Designing a minibinder for a DUF3168 domain-containing protein from Micrococcales

Target sequence: MTTGVGMYPSIGAATAAVKTAVHAAVISALAADPDGVEVAFGFVWPPPHLWDIVAVTSTRTTPGDGTVSPNRRRQMTVYQDLSVLSFRVTDDEQVVHDRAYAILAAIDEHLREDPTLDGAVLWVLSDDVASDGATTEEDAGQGRVCEIAVTYAAQIIVTR

Starting binder: SKEAAEAFEKAVQKMPEEFRELARFLFRKLKREGKLSPLMSSMLRYAASLVMTPEEIEAVLNS

Predicted structure:
């Protein structure tokens, strides 16, 4: 993994290493959060005890971006999905919206400051963001949730 | 179903207090929308597992 920046002997090794590196980066990004955020590797079982959660979920690698080096080196993209979720017993949807997006902003800032994930990737960028926080009047007084699905695209090199 | 909802609420009252409101919210969301995100589903199932058997969970959540 640390033999060269973002270099791996196989697609499987790269895929596994990126998930591990992103998980570690999220922990680091949120370590100082005063209310605490549960950071999960995959979908936790047993699940977290906190109402603010980041789950580092599905990972996939896109083969063949069309770039091939003379030494059988291929630059490939590993897509890493995250779910950021905040729940509160509140009628104010903005409370969970603002909390979830503040957590995402902290993650994004950390990745901006360390775009190689300590040498695990060539660079990482955000790719896609979607949220689902909608509630109905039936949920009034029962709580609000905001869940953000985000995908990060990490560039790596496969040497074989 | 009404029977599943009553069974679930009885189970909720046995849960640690910190899980009760979240479990109620997720259960209602599941029944209204027919599905939960994978993360929300794991959270609901964790809370249910504290007080229900796997068979009871499937009976209540899938009914």

All structures and changes in binding described here come from computation, and none has been measured.

1. Problem: If we change the binder's L to N at position 22 and Y to F at position 46, do we lose affinity? Solution: Yes, predicted affinity falls sharply. In the reference, initially the starting binder, L22 rests on target F87, and Y46 lies against target W45, P46 and P47. The mutant cannot be placed reliably on the target. A polar amide beside F87 is a plausible cause, but the two substitutions cannot be judged separately.

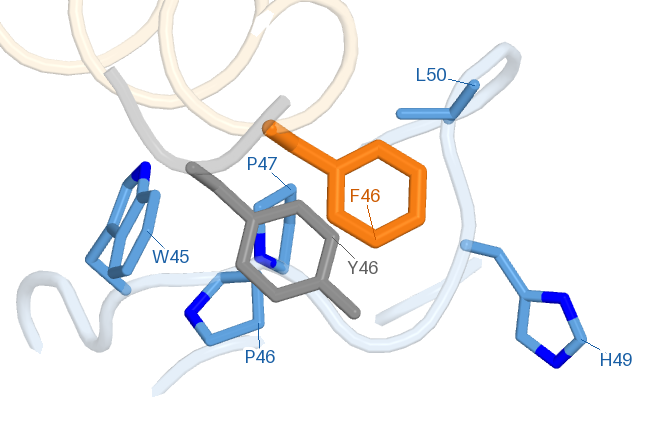
Y to F at binder position 46 near target W45, P46 and P47, with the old side chain gray, the new one orange and target residues blue. Dashes in these pictures mark polar contacts in a single prediction; some don't hold up in repeat predictions, and the text doesn't count them.

2. Problem: Does L to Q at binder position 39 weaken or strengthen binding? Solution: It greatly weakens predicted binding. L39, in helix 3, sits among target F43, I53, A55 and L85, whereas the mutant finds no dependable binding position. This greasy patch probably offers glutamine's amide too little to repay the loss of water.

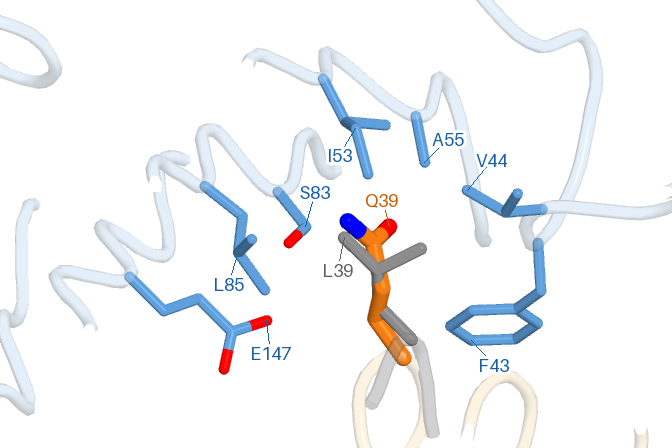
L to Q at binder position 39, with target F43, I53, A55 and L85.

3. Problem: What change in predicted affinity results from F to V at binder position 25 together with S to N at position 37? Solution: It drops steeply. F25, in helix 2, covers target F87, G143, R144 and V145, while valine reaches only G143. N37 preserves the hydrogen bond to target E147, and binder K29 gains a salt bridge to target D132. The missing ring is the likelier cause, though neither substitution is tested alone.

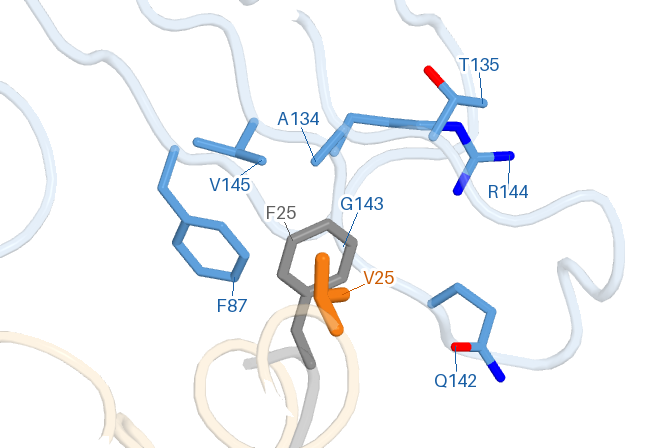
F to V at binder position 25, with target F87, G143, R144 and V145.

4. Problem: How does S to T at binder position 37 change affinity? Solution: It probably leaves it unchanged. Threonine keeps this loop residue's hydroxyl and its hydrogen bond to target E147, and also packs against that residue. Binder L39 and M43 gain contact with target W45, without evident benefit. The reference keeps S37.

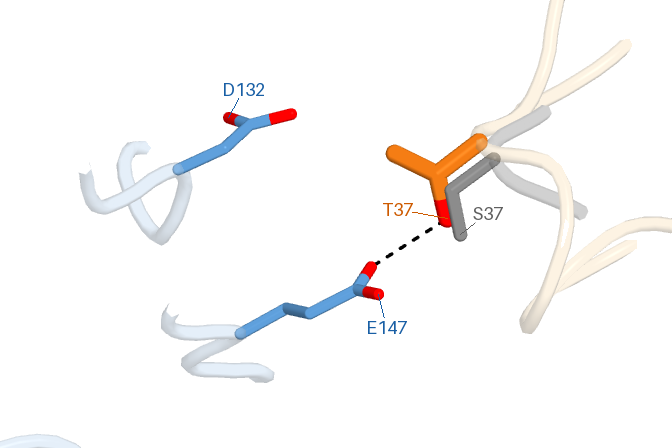
S to T at binder position 37, with target D132 and E147.

5. Problem: If we change the binder's E to K at position 18 and Y to A at position 46, do we lose affinity? Solution: No, we are predicted to gain it. E18 only grazes target W51, and K18 grazes H49 and W51. A46 retains contact with target P47 but gives up tyrosine's contacts with W45 and P46. The contacts do not explain the gain or assign it to either substitution. This mutant becomes the reference.

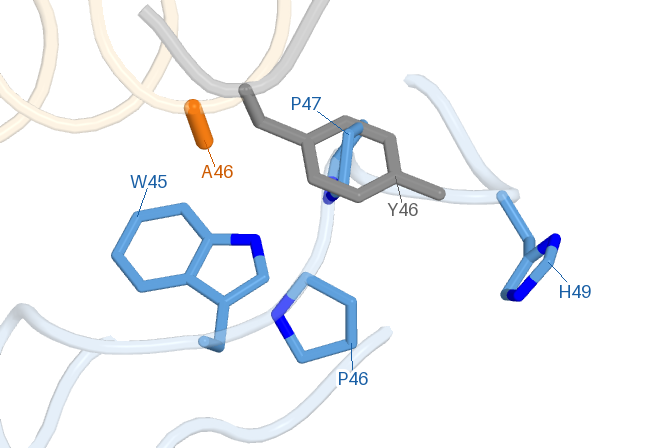
Y to A at binder position 46, with target W45, P46, P47 and H49.

6. Problem: Does L to F at binder position 39 weaken or strengthen binding? Solution: It weakens predicted binding. Leucine here touches target A55 and L85, and phenylalanine adds V44, I53, S83 and E147. More contact need not mean a better fit: the rigid ring may crowd a site that suits leucine.

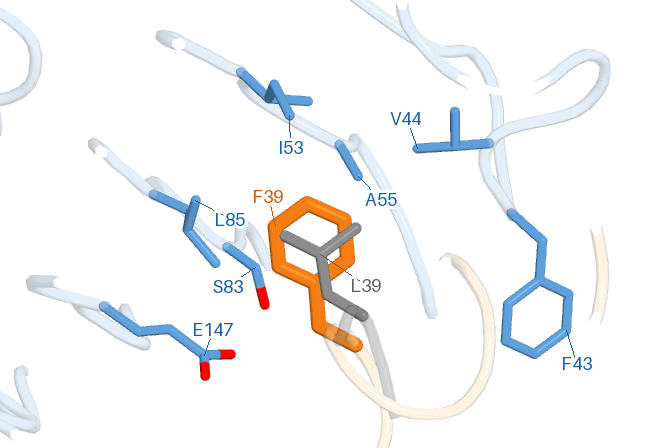
L to F at binder position 39, with target V44, I53, A55, S83, L85 and E147.

7. Problem: What happens to predicted affinity with F to P at binder position 25? Solution: It falls. The ring's contacts with target F87, E137, R144 and V145 vanish, leaving proline against A134 and G143. The binder shifts: its K18 gains hydrogen bonds to the target backbone, but its M40 leaves target L85 and V145. Lost aromatic packing and proline's strain on a helix may both contribute.

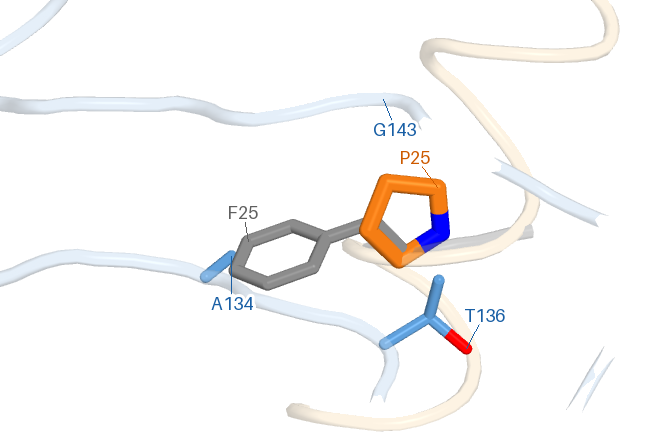
F to P at binder position 25, with the old binder laid onto the new pose, near target A134, T136 and G143.

8. Problem: How does M to E at binder position 40 change affinity? Solution: It probably lowers it. M40, in helix 3, lies against target L85, V145 and E147. Glutamate abandons that packing and brings a negative charge close to E147, so repulsion likely compounds the loss of hydrophobic contact.

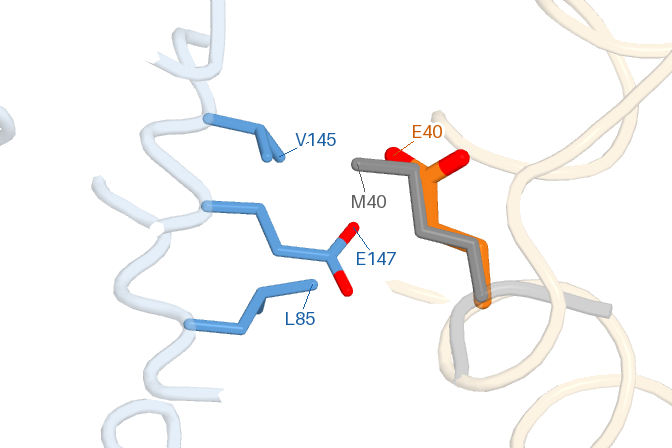
M to E at binder position 40, with target L85, V145 and E147.

9. Problem: If we change L to I at binder position 22, do we lose affinity? Solution: No, predicted affinity is kept. Both side chains rest on target F87, which seems to accept either shape of a medium-sized hydrophobic residue. The reference keeps L22.

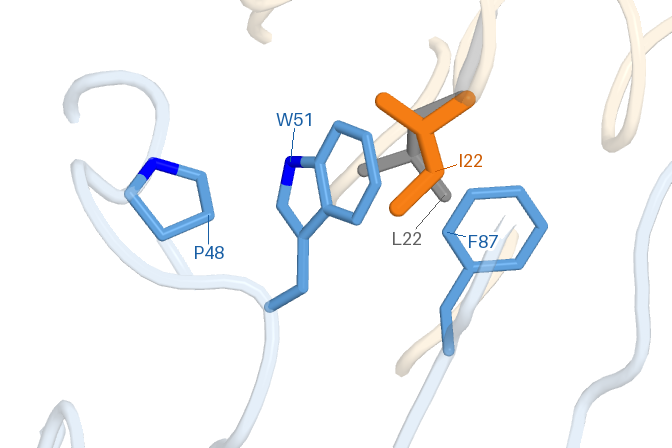
L to I at binder position 22, with target P48, W51 and F87.

10. Problem: Does E to D at binder position 21 weaken or strengthen binding? Solution: It strengthens predicted binding. E21, in helix 2, touches target V89, while aspartate touches both V89 and W51. Binder F19 also gains contact with target H49. With the charge unchanged, the shorter side chain may simply fit more snugly. This mutant becomes the reference.

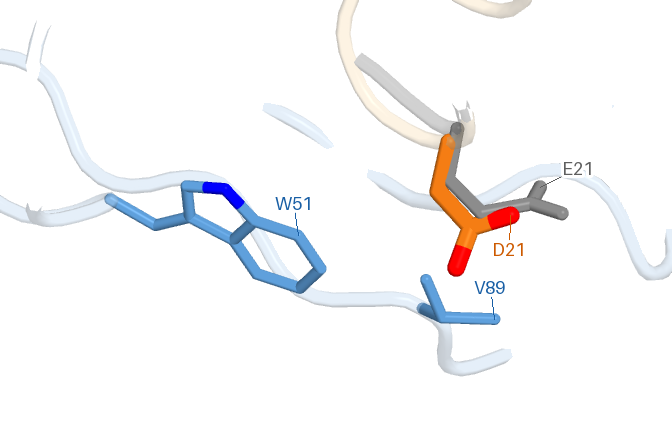
E to D at binder position 21, with target W51 and V89.

11. Problem: What change in predicted affinity follows from S to I at binder position 42? Solution: It declines. S42, in helix 3, touches target F43 and hydrogen-bonds to the backbone of target V44. Isoleucine keeps the F43 contact but has no hydroxyl to make the bond, and binder M43 loses touch with V44. The small polar side chain seems to hold this stretch close.

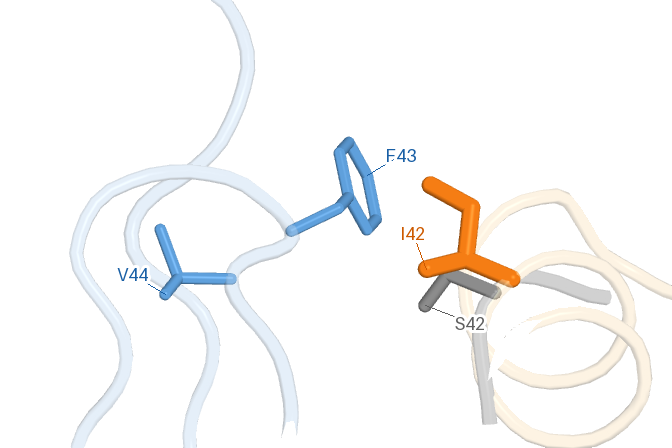
S to I at binder position 42, with target F43 and V44.

12. Problem: How do L to F at binder position 39 and A to L at position 47 change affinity? Solution: They probably lower it. F39 trades target F43 for V44 and I53, while binder M43 loses I53. L47 settles against target P47, which alanine only brushes. F39 alone was already unfavorable, so it may account for the decline, leaving the effect of L47 uncertain.

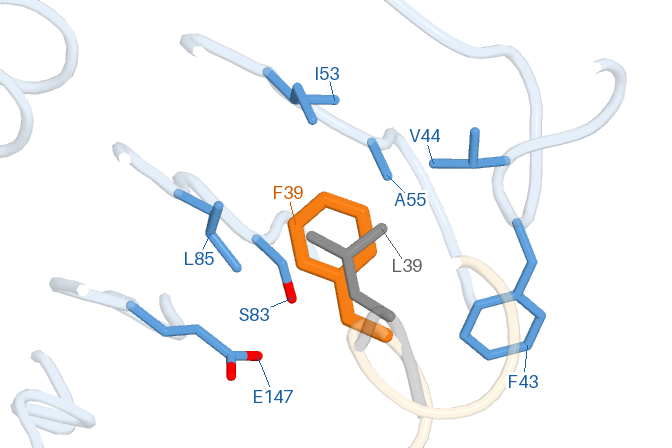
L to F at binder position 39, with target F43, V44, I53, A55 and L85.

13. Problem: If we change the binder's A to W at position 47 and L to F at position 50, do we lose affinity? Solution: Yes, the predicted loss is large. W47 lies on target P47 and hydrogen-bonds to the backbone of P48, while F50 contacts target W45 in place of P47. Binder K18, F19 and D21 lose their contacts with target H49, P47 and W51 respectively, though K18 and F19 find new partners. The pair of rings may be too bulky for this target loop.

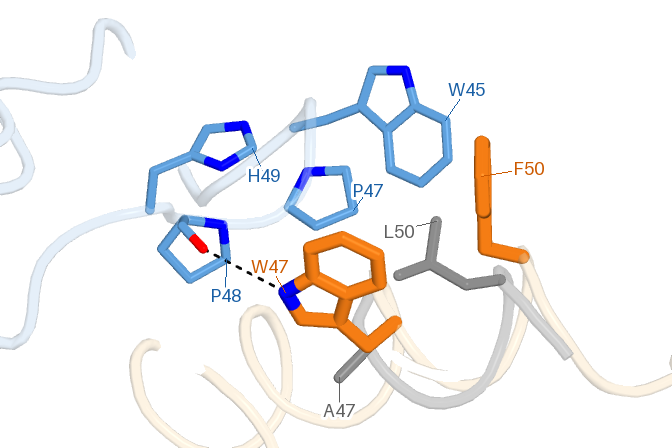
A to W at binder position 47 and L to F at position 50, with target W45, P47, P48 and H49.

14. Problem: Does K to E at binder position 18 weaken or strengthen binding? Solution: Neither; predicted binding is steady. K18 hydrogen-bonds to target H49 in the current reference, whereas glutamate only skims H49 and W51. Since undoing this substitution costs little, the gain in mutant 5 more likely comes from alanine at position 46. The reference keeps K18.

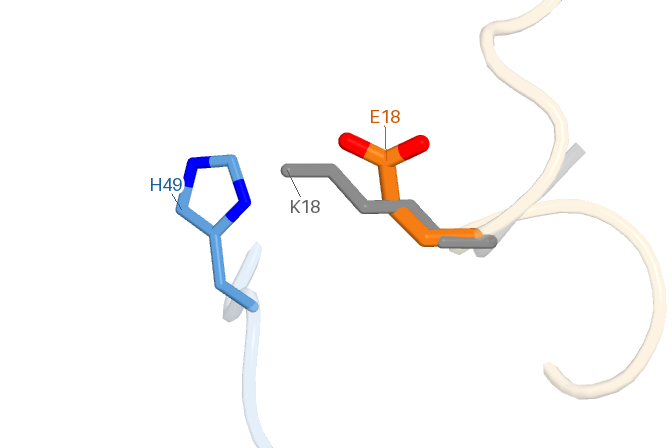
K to E at binder position 18, with target H49.

15. Problem: What change in predicted affinity results from A to K at binder position 47? Solution: It holds steady. Alanine scarcely reaches target P47, while lysine hydrogen-bonds to the backbone of P48. Target W51 exchanges contact with binder D21 for L22. The new bond may do little more than replace one to water, and the reference keeps A47.

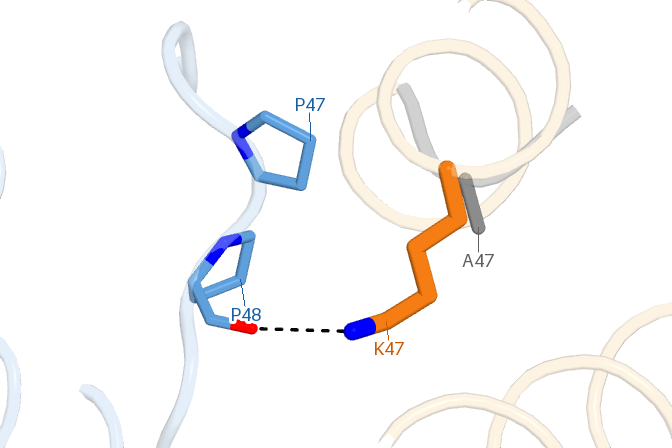
A to K at binder position 47, with target P47 and P48.

16. Problem: How does S to K at binder position 42 change affinity? Solution: It probably lowers it. Like isoleucine, lysine still touches target F43 but loses the hydrogen bond to the V44 backbone, and binder M43 again parts from V44. The shared result with such different side chains suggests that serine's size and hydroxyl matter.

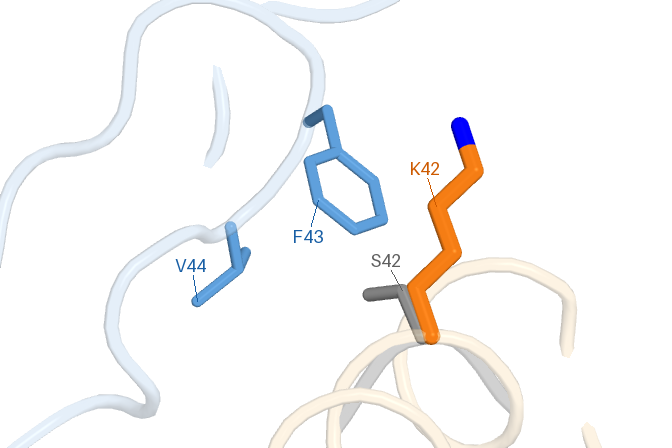
S to K at binder position 42, with target F43 and V44.

17. Problem: If we change R to M at binder position 32, do we lose affinity? Solution: No, affinity is expected to hold. R32, in helix 2, forms a salt bridge with target D139, while methionine makes only glancing contact with T136 and D139. Binder L22 gains contact with target W51. The salt bridge appears dispensable, perhaps because water screens it, but the reference keeps R32.

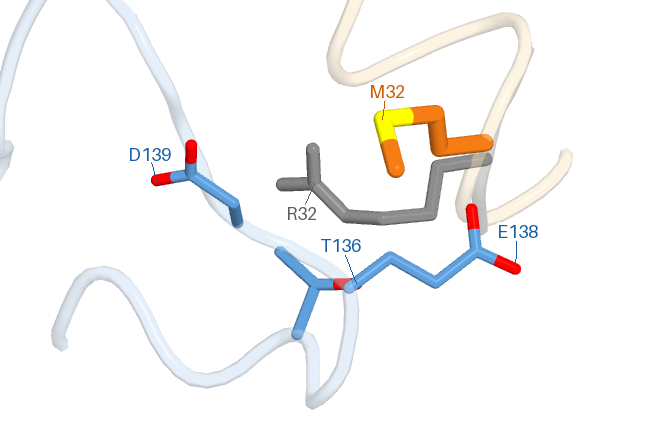
R to M at binder position 32, with target T136, E138 and D139.

18. Problem: Does A to M at binder position 47 weaken or strengthen binding? Solution: It strengthens predicted binding. Alanine brushes target P47, and methionine lightly touches both P47 and P48, while binder F19 loses contact with target H49. A flexible nonpolar chain may suit these prolines, but such faint contacts do not really explain the gain. This mutant becomes the reference.

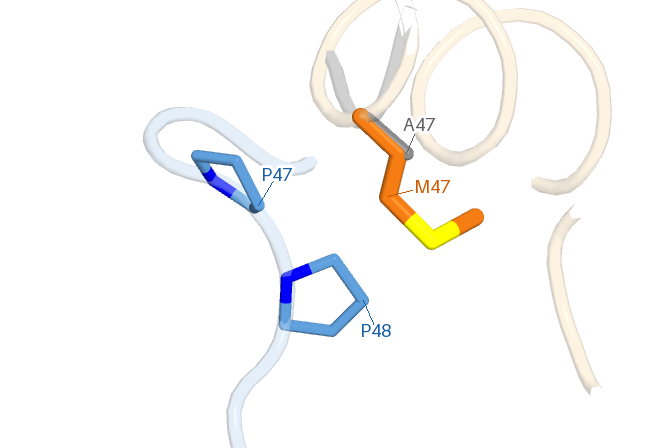
A to M at binder position 47, with target P47 and P48.

19. Problem: What happens to predicted affinity with L to F at both binder positions 39 and 50? Solution: It falls steeply. F39 gains target I53 and S83 but loses F43, and F50 stays on target P47. Binder S42 loses its hydrogen bond to target V44, and binder M43 leaves I53. The drop exceeds that for F39 alone on an earlier reference, which suggests that F50 adds to the harm.

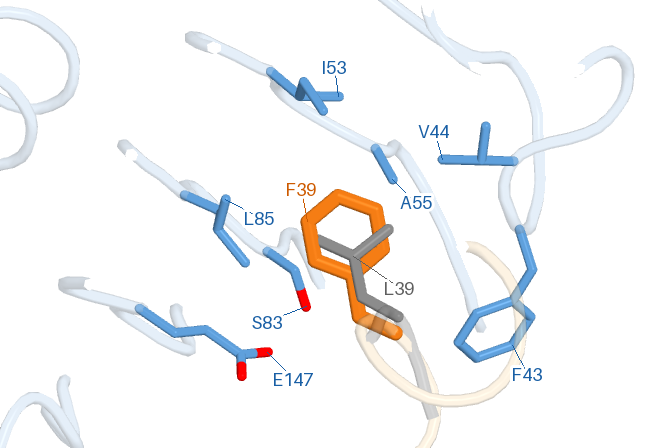
L to F at binder position 39, with target F43, V44, I53, A55, S83 and L85.

The best design overall is mutant 18, which carries E to K at position 18, E to D at 21, Y to A at 46 and A to M at 47. Its modelled interface is confident, and it is predicted to bind much better than the starting binder.

Final binder: SKEAAEAFEKAVQKMPEKFRDLARFLFRKLKREGKLSPLMSSMLRAMASLVMTPEEIEAVLNS

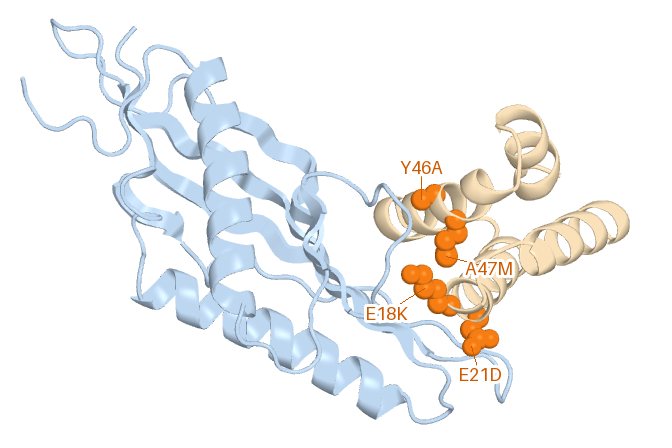
The final complex, with the target pale blue, the binder pale orange and side chains that differ from the start as orange spheres.

Against this target, the predictions favor a hydrophobic center built from binder helices 2 and 3. Binder F25 spreads its ring over target F87 and G143 to V145, with leucine or isoleucine at binder position 22 beside F87. Binder L39, M40 and M43 surround target L85. Position 39 favors leucine over both polar glutamine and bulky phenylalanine, and position 40 favors methionine over a negative charge near target E147.

Around that center, the predictions favor short polar binder residues: serine at 42 for the target V44 backbone, serine or threonine at 37 for target E147, and aspartate at 21 beside target W51 and V89. Along the target's W45 to P48 loop, they favor methionine at binder position 47 and, less certainly, alanine at 46 and leucine at 50. The charges at binder positions 18 and 32 seem to matter little. The changes to avoid are removing the ring at 25, enlarging the serine at 42, and adding aromatic bulk at 39 or, probably, 50.